# Mutations in an antibody Fv modeled against a DUF3263 protein

The target is a DUF3263 domain-containing protein from Mycobacteriales.

Target sequence: MSSESSSHASSSAENRPMLERYDLALIEHFARWLPFGGPSAQTVFEEFGIPLETAYRRMLALTEPKVLKRVPSEHLKSLTAVAAYRVTLVRNVRRASSTRR

Starting Fv, numbered sequentially along each chain: VH: QVQLVQSGAEVKKPGASVKVSCKVSGYNIKGYILHWVRQAPGKGLEWMGGFVFRPGLAIYAQKFQGRVTMTEDTSTDTAYMELSSLRSEDTAVYYCATHSLSRPGSTALDPWGRGTLVTVSS VL: QSALTQPPSASGSPGQSVTISCTGTSSDVGRYNSVSWYQQHPGKAPKLMIYEVSKRPSGVPDRFSGSKSGNTASLTVSGLQAEDEADYYCSSKSDTDNPPVFGTGTKVTVL

Computed backbone of the complex, before any changes:
């Protein structure tokens, strides 16, 4: 990964709170799977090495309105689409945290 | 509730493009994905891609990547599917259909538009 | 993208039962409870008959039932009626590639 991708000028990309590359990839993964009802535990583990519940909790945080306003433009469309899925993210966090049935 | 009204039949020559519309009416379209599915005469159903209104995110089936473009006009709640470089094998009925994002385990498509016949002939 | 396998045809007399299979893999039918069944009459759009394996939308008669076992889903049409003559397609969520995975279709004939 490159540590020098941003500029120090008044560019809006340079001055935004940064999402990590990991977060941006997670956003794109969720967006890709939206037509299919969201990603599965298998695809999340294979791509990110984390449990499904962890991924849903992280996406829930990333869909907060303040984060939407700060995302790089090339990912804004994807995050905005995932944010429309936010009701489902809440439900999936609850479902994934259930250890029985 | 949600109703899908598609544009009329099209006749095209090979190499042309076609743009099919799907007007969405009913309750709030936020939280729905619009799917495009085609069916060649006498053949089965083939998924082409999915489209999330506002912000207008398209996810294309790999087979159609590079030839298909899905767009929206948010002022009229209309989705479009454009297929370029048409060939005779693209002759099909093109359907739009929806499912709700609020049901995360469901990929069921309901309702469907009536379909738009696109005929590609020399 | 692989299609879910269905028999090309099935038939029955009025009042009998017809069962249609939809065979996938452990990465689709065997993995998800997301199987849907669509009925399609000639010249018409598909109509959702079953979703989430066994659930019926409002307005679909209870003579349409769905189930699955392992990698195979089934649609049973009991009390067969003339209007049940149509093409039937299954679909399922899939992990491997492409969404949604559709079946090859079954033409049901009422004799």
């Amino acid at each position: 990964m490159s540590s020098e991708s941003s500029s120090h000028a008044s560019s809006s990309a340079e001055n935004r709170p940064m999402l990590e590359r990991y977060d941006l990839a997670l956003i794109e993964h969720f967006a890709r799977w939206l037509p299919f009802g969201g990603p599965s535990a298998q695809t999340v583990f294979e791509e990110f090495g984390i449990p499904l519940e962890t991924a849903y909790r992280r996406m829930l945080a990333l869909t907060e309105p303040k984060v939407l306003k700060r995302v790089p433009s090339e990912h804004l469309k994807s995050l905005t689409a995932v944010a429309a899925y936010r009701v489902t993210l809440v439900r999936n966090v609850r479902r994934a945290s259930s250890t029985r049935r | 509730q949600v109703q899908l009204v598609q544009s009329g039949a099209e006749v095209k020559k090979p190499g042309a493009s076609v743009k099919v519309s799907c007007k969405v009416s009913g309750y709030n379209i936020k939280g729905y994905i619009l799917h495009w599915v085609r069916q060649a005469p006498g053949k089965g159903l083939e998924w082409m891609g999915g489209f999330v209104f506002r912000p207008g995110l398209a996810i294309y089936a790999q087979k159609f990547q590079g030839r298909v473009t899905m767009t929206e006009d948010t002022s009229t709640d209309t989705a479009y599917m454009e297929l370029s470089s048409l060939r005779s094998e693209d002759t099909a009925v093109y359907y739009c259909a929806t499912h709700s994002l609020s049901r995360p385990g469901s990929t069921a498509l309901d309702p469907w538009g009536r379909g738009t016949l696109v005929t590609v002939s020399s | 993208q692989s299609a879910l396998t269905q028999p090309p045809s099935a038939s029955g007399s009025p009042g009998q039962s017809v069962t249609i299979s939809c065979t996938g893999t452990s990465s689709d039918v065997g993995r998800y409870n997301s199987v849907s069944w669509y009925q399609q009459h000639p010249g018409k759009a598909p109509k959702l008959m079953i979703y989430e394996v066994s659930k019926r939308p409002s307005g679909v008669p209870d003579r349409f039932s769905g189930s699955k076992s392992g990698n195979t889903a089934s649609l049973t049409v009991s009390g067969l009626q003339a209007e049940d003559e149509a093409d039937y397609y299954c679909s399922s969520k899939s992990d491997t590639d492409n969404p949604p995975v559709f079946g090859t279709g079954t033409k049901v004939t009422v004799l």

All structures and effects on binding described here come from computation, not experiment.

## 1. VH Pro55 to Ser

Mutating VH Pro55 to Ser is predicted to lower binding sharply. In the starting design, this CDR-H2 proline rests against target Lys77, Thr80 and Ala81 on a helix. The variant cannot be placed reliably on the target, perhaps because serine lacks the ring's nonpolar surface and rigidity. The starting design remains the reference, the best design so far.

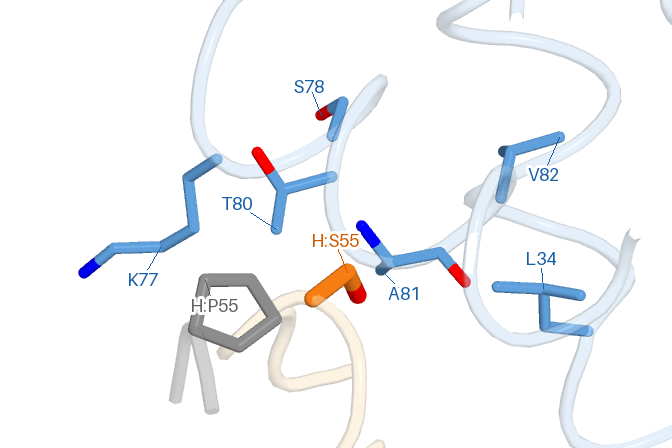
VH Pro55 (gray) to Ser (orange), overlaid on the reference pose near target Lys77, Thr80 and Ala81 (blue). Only one of the repeated predictions is pictured each time, with dashes for its possible hydrogen bonds; the text counts only contacts that most of the models share.

## 2. VH Ile29 to Leu and VL Thr96 to Ser

The modeled complex suggests that VH Ile29 to Leu together with VL Thr96 to Ser tightens binding. Neither position, in CDR-H1 and CDR-L3 respectively, touches the target consistently before or after, and VH Ile33 loses its contact with target Leu34. The contacts do not explain the gain, and neither mutation can be credited alone. Both enter the reference.

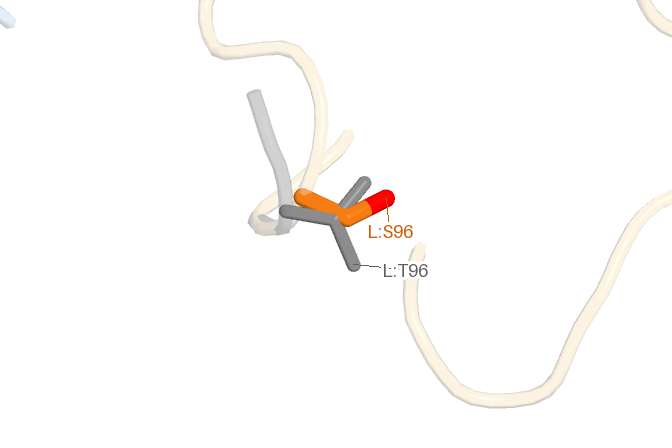
VL Thr96 to Ser in the new pose, with no target residue close enough to draw.

## 3. VH Gly50 to Arg and VH Pro104 to Asn

For VH Gly50 to Arg with VH Pro104 to Asn, the predicted verdict is much weaker binding. In the reference, VH Gly50 grazes target Pro35, while VH Pro104 in CDR-H3 lies against target Asn92 and Val93. No dependable pose emerges. Crowding by arginine or loss of the proline's packing could be responsible, and this round cannot separate them. Neither mutation is kept.

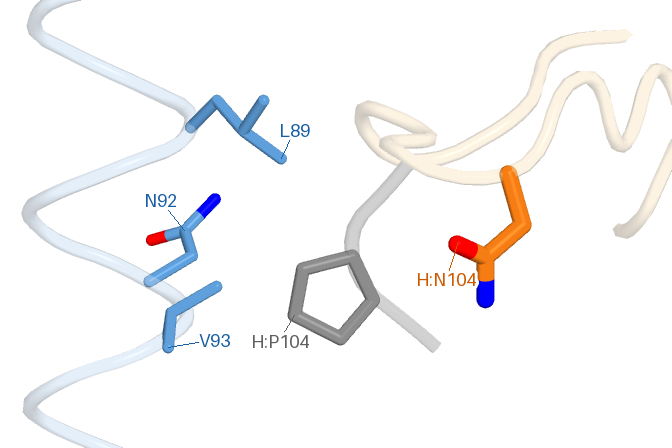
VH Pro104 to Asn, overlaid on the reference pose near target Leu89, Asn92 and Val93.

## 4. VL Pro100 to Val

Relative to the reference, VL Pro100 to Val strengthens the predicted association. The CDR-L3 proline has no consistent target contact, whereas valine packs against target Phe36. The pose shifts, bringing VH His35 and VH His99 onto the same residue and VH Ile59 onto target Ala31.

In exchange, VH Val52 leaves target Ala81, VH Pro104 leaves target Val93, and VL Lys93 loses its hydrogen bond to the backbone of target Gly38. Fuller burial of the aromatic ring plausibly outweighs these losses. The valine is carried forward.

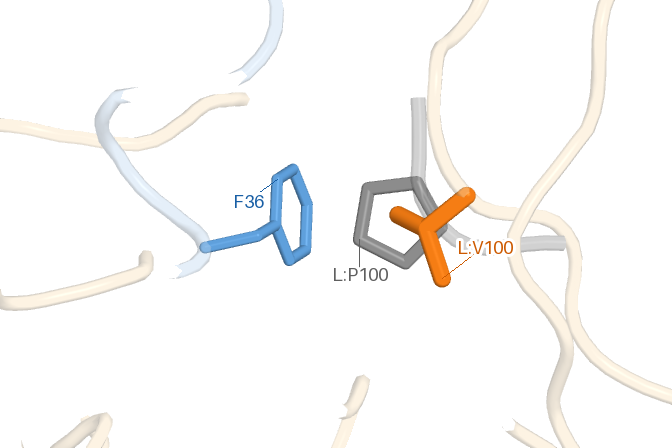
VL Pro100 to Val in the new pose, beside target Phe36.

## 5. VH Ile33 to Val and VH Pro55 to Arg

With VH Ile33 to Val and VH Pro55 to Arg, the Fv's modeled hold loosens greatly. The original isoleucine contacts target Pro35, and the proline contacts target Thr80 and Ala81. The variant's placement is uncertain. Round 1 makes removal of the proline the likelier cause, although valine is not tested alone. Both mutations are dropped.

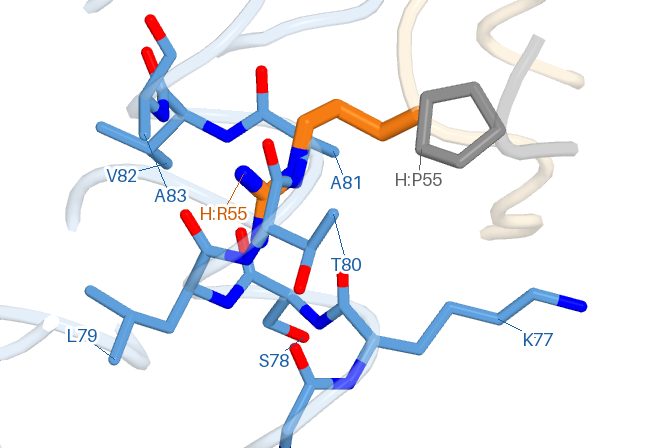
VH Pro55 to Arg, overlaid on the reference pose near target Lys77, Thr80 and Ala81.

## 6. VH Ala108 to Pro

When VH Ala108 to Pro is introduced, predicted binding declines. Neither residue makes a persistent target contact at this CDR-H3 position, so the contacts offer no explanation. Proline restricts the backbone and removes an amide hydrogen, which might disturb the loop. The reference keeps alanine.

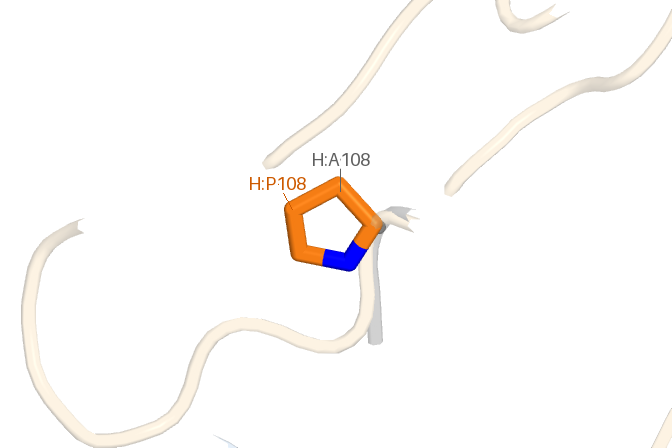
VH Ala108 to Pro in the new pose, with no target residue within drawing range.

## 7. VL Asn98 to Pro

Introducing VL Asn98 to Pro is expected to lower binding. The backbone of this CDR-L3 asparagine forms a hydrogen bond with target Arg32. Proline only brushes that arginine, and VL Tyr32 also loses contact with target Trp33. The ring probably suits neither the local backbone geometry nor its hydrogen bonding. Asparagine is retained.

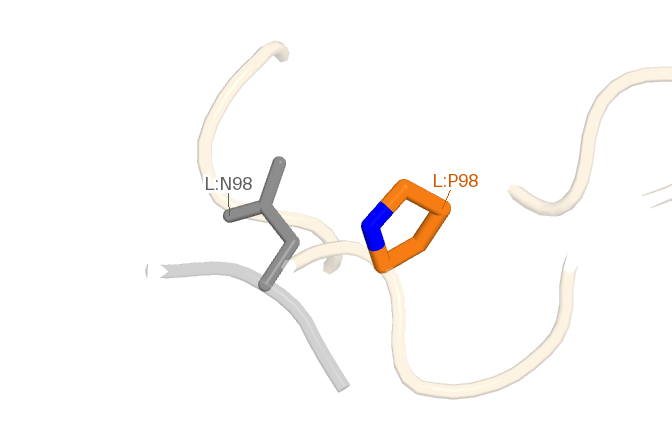
VL Asn98 to Pro, with no target residue near enough to appear.

## 8. VL Lys93 to Leu

Modeling suggests that VL Lys93 to Leu loosens binding substantially. In the reference, this CDR-L3 lysine lies against target Trp33; leucine meets target Phe36 instead. VH Pro104 gains contact with target Gly37, but VL Tyr32 loses target Trp33 and Thr43. Lysine's long, positively charged side chain may suit the tryptophan ring, and extra packing elsewhere apparently cannot compensate. The reference is unchanged.

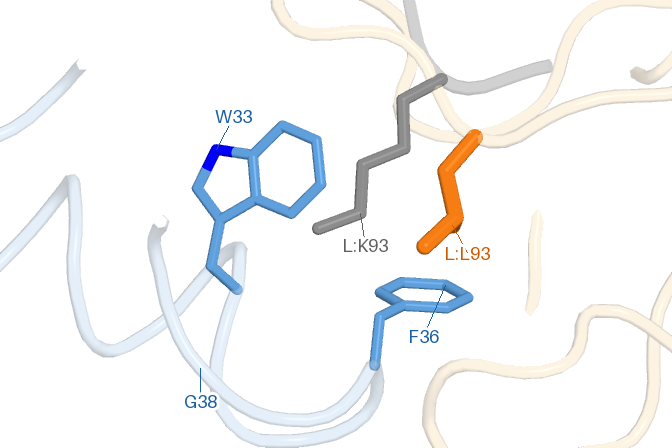
VL Lys93 to Leu, with target Trp33, Phe36 and Gly38.

## 9. VH His35 to Met

The computed verdict on VH His35 to Met is far poorer binding. Both side chains pack against target Pro35 and Phe36 from CDR-H1, but only histidine forms a hydrogen bond to the backbone of target Pro35. Methionine has no side-chain donor, which suggests that nonpolar contact alone is insufficient here. Histidine stays.

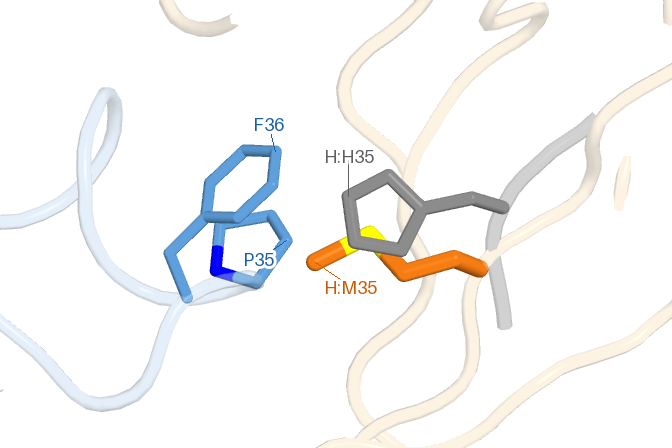
VH His35 to Met, with target Pro35 and Phe36.

## 10. VL Arg31 to Leu and VL Asp97 to Glu

Compared with the reference, VL Arg31 to Leu plus VL Asp97 to Glu weakens the predicted association. The CDR-L1 arginine forms a salt bridge with target Glu46, whereas leucine finds no stable partner. VL Glu97 makes a backbone hydrogen bond to target Arg32, which the aspartate only skims.

The pose also moves. VH Ile33 and VH Ile59 gain contact with target Phe36, and VH Ile59 with target Arg32. However, VH His35 loses both its hydrogen bond and its packing with target Pro35, and VH Val52 leaves target Leu34. The lost polar interactions may dominate, but neither mutation is isolated. Both are discarded.

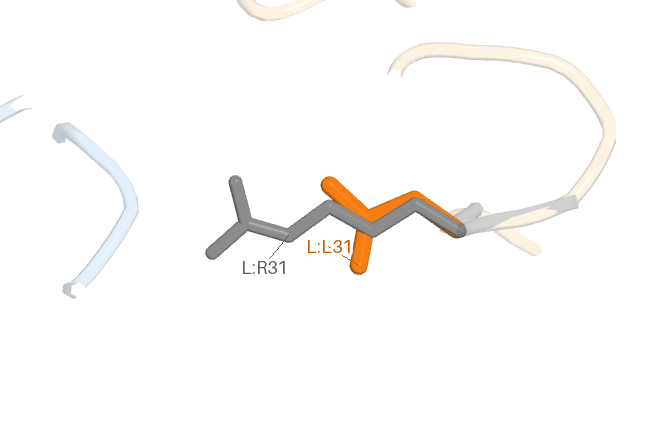
VL Arg31 to Leu in the new pose, with no target residue close enough to show.

## 11. VH Gly50 to Arg

With VH Gly50 to Arg alone, the predicted hold on the target loosens drastically. The CDR-H2 glycine lightly touches target Pro35, and the variant has no reliable binding geometry, probably because a long, charged side chain does not fit there. This mutation could account for round 3, leaving the effect of VH Pro104 to Asn unknown. Glycine is retained.

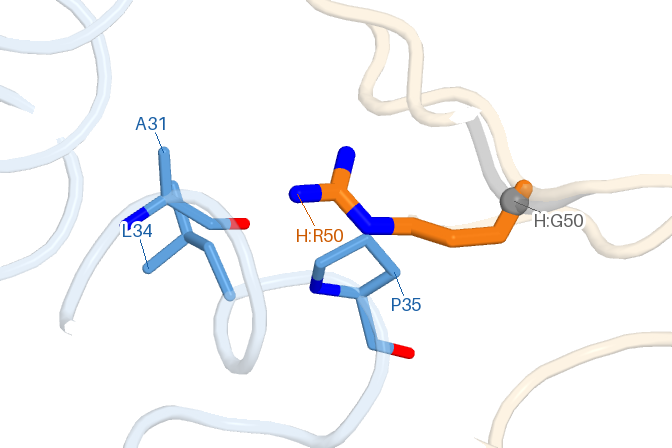
VH Gly50 to Arg, overlaid on the reference pose near target Ala31, Leu34 and Pro35.

## 12. VL Lys93 to Asp and VL Ser94 to Pro

When VL Lys93 to Asp and VL Ser94 to Pro are introduced, computed binding declines steeply. The lysine contacts target Trp33, and the serine's backbone bonds to target Arg32. The variant's contacts cannot be assigned with confidence. Aspartate shortens the side chain and reverses its charge, while proline constrains the backbone, so either could disrupt CDR-L3. Neither is adopted.

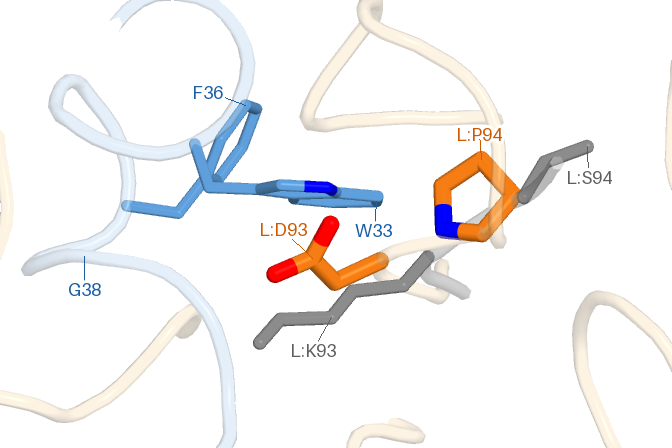
VL Lys93 to Asp and VL Ser94 to Pro, overlaid on the reference pose near target Trp33, Phe36 and Gly38.

## 13. VH Gly50 to Tyr and VH Leu57 to Tyr

Introducing VH Gly50 to Tyr and VH Leu57 to Tyr is predicted to lower binding severely. The glycine borders target Pro35, while the leucine nestles among target Ala31, Leu34, Ser78 and Ala81. No convincing pose is found. The aromatic rings may overfill the CDR-H2 contact, consistent with round 11, though their separate effects are unresolved. The reference stands.

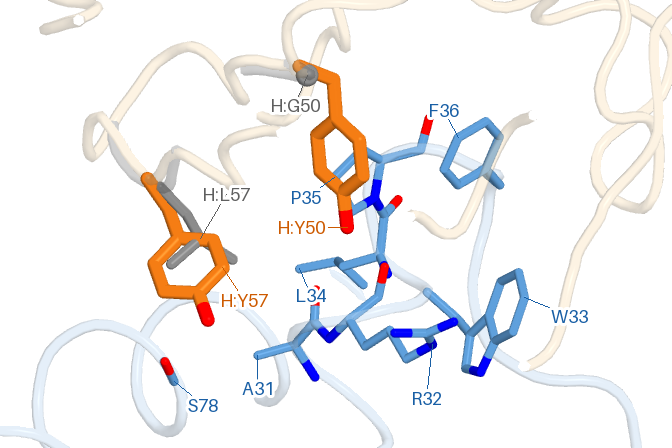
VH Gly50 to Tyr and VH Leu57 to Tyr, overlaid on the reference pose near target Ala31, Leu34, Pro35 and Ser78.

## 14. VL Tyr32 to Ser

The model indicates that VL Tyr32 to Ser greatly loosens binding. This CDR-L1 tyrosine lies against target Trp33 and Thr43, and without it the Fv has no well-defined placement. Serine preserves a hydroxyl group but presumably lacks the reach and surface to span both residues. Tyrosine is kept.

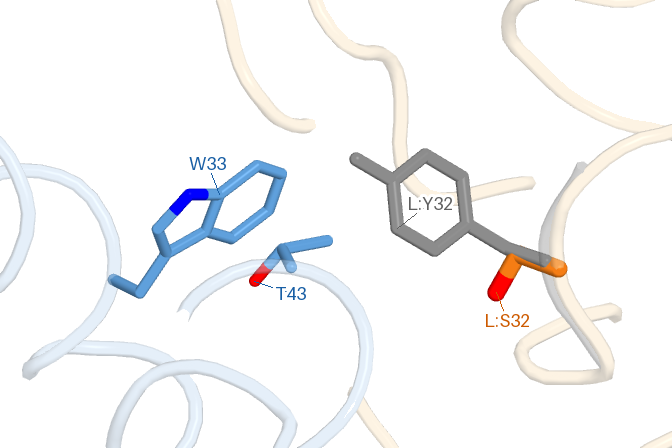
VL Tyr32 to Ser, overlaid on the reference pose near target Trp33 and Thr43.

## 15. VL Lys93 to Leu and VL Ser94 to Thr

For VL Lys93 to Leu with VL Ser94 to Thr, the prediction is much worse binding. The original residues engage target Trp33 and Arg32 respectively, and the variant's pose is too uncertain to interpret. Leucine alone is very costly in round 8 and may explain this result; threonine does not rescue it. Neither is carried forward.

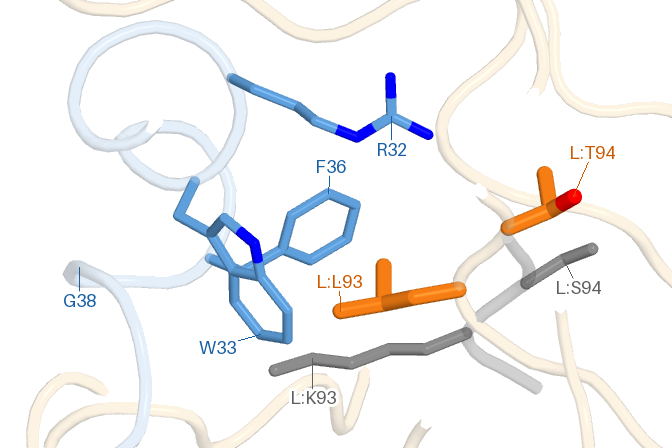
VL Lys93 to Leu and VL Ser94 to Thr, with target Arg32, Trp33, Phe36 and Gly38.

## 16. VH Pro55 to Ser

Relative to the current reference, VH Pro55 to Ser strongly weakens the modeled association. Unlike in round 1, the variant's contacts can be read: proline touches target Thr80 and Ala81, whereas serine retains only the alanine. Reduced packing, perhaps combined with a more flexible CDR-H2, would fit all the rounds that replace this proline. It remains in place.

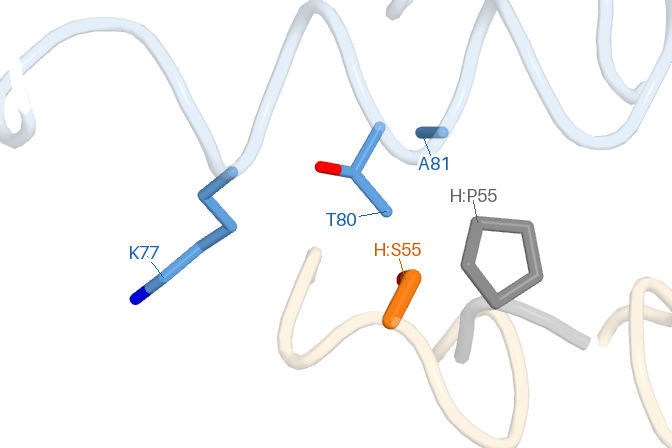
VH Pro55 to Ser, with target Lys77, Thr80 and Ala81.

## 17. VH Ile33 to Ser

With VH Ile33 to Ser, the Fv's predicted hold tightens. The CDR-H1 isoleucine simply packs against target Pro35; serine keeps that contact and adds a hydrogen bond to its backbone. VH His35 no longer packs against that proline. Elsewhere, VH Lys30 gains a hydrogen bond to the backbone of target Ala84 and contact with target Tyr85, and VH Pro55 reaches target Ala84. A small donor may both satisfy the target loop and let the helix sit closer. Serine joins the reference.

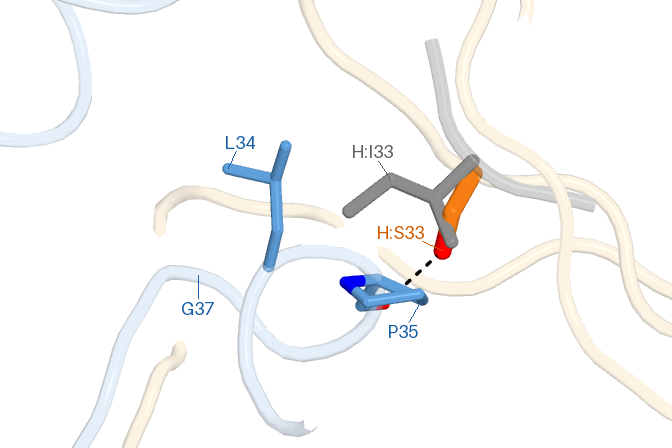
VH Ile33 to Ser, with target Leu34, Pro35 and Gly37.

## Resulting design and target preferences

The best design overall: VH: QVQLVQSGAEVKKPGASVKVSCKVSGYNLKGYSLHWVRQAPGKGLEWMGGFVFRPGLAIYAQKFQGRVTMTEDTSTDTAYMELSSLRSEDTAVYYCATHSLSRPGSTALDPWGRGTLVTVSS VL: QSALTQPPSASGSPGQSVTISCTGTSSDVGRYNSVSWYQQHPGKAPKLMIYEVSKRPSGVPDRFSGSKSGNTASLTVSGLQAEDEADYYCSSKSDSDNPVVFGTGTKVTVL

It carries VH Ile29 to Leu, VH Ile33 to Ser, VL Thr96 to Ser and VL Pro100 to Val. Its interface is modeled with confidence, and its predicted binding is far better than that of the starting Fv.

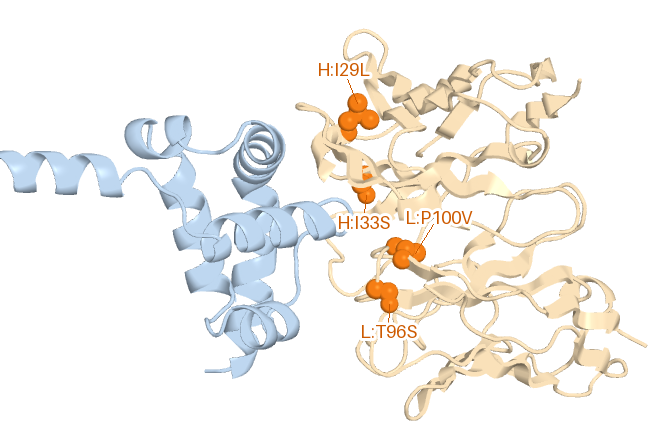
The final complex, with the target in pale blue, the Fv in pale orange and side chains that differ from the start as orange spheres.

The predictions favor a binder that surrounds target Pro35 and Phe36 with both packing and hydrogen bonds. VL Val100 joins VL Pro99, VH Trp47 and CDR-H3 around the phenylalanine, while VH Ser33 and VH His35 supply donors to the proline's backbone. Beside this loop, they favor an aromatic VL Tyr32 and a long, basic VL Lys93 against target Trp33, and a CDR-L3 backbone able to bond with target Arg32. On the helix bearing target Ala81, they favor the compact, rigid VH Pro55. Nonpolar VH Leu57 and the salt bridge from VL Arg31 to target Glu46 also appear useful, although each is changed only alongside another mutation.

The predictions disfavor bulk at VH Gly50, loss of the donor at VH His35, the tested replacements of VH Pro55, VL Tyr32 and VL Lys93, and new prolines at VH Ala108 or VL Asn98.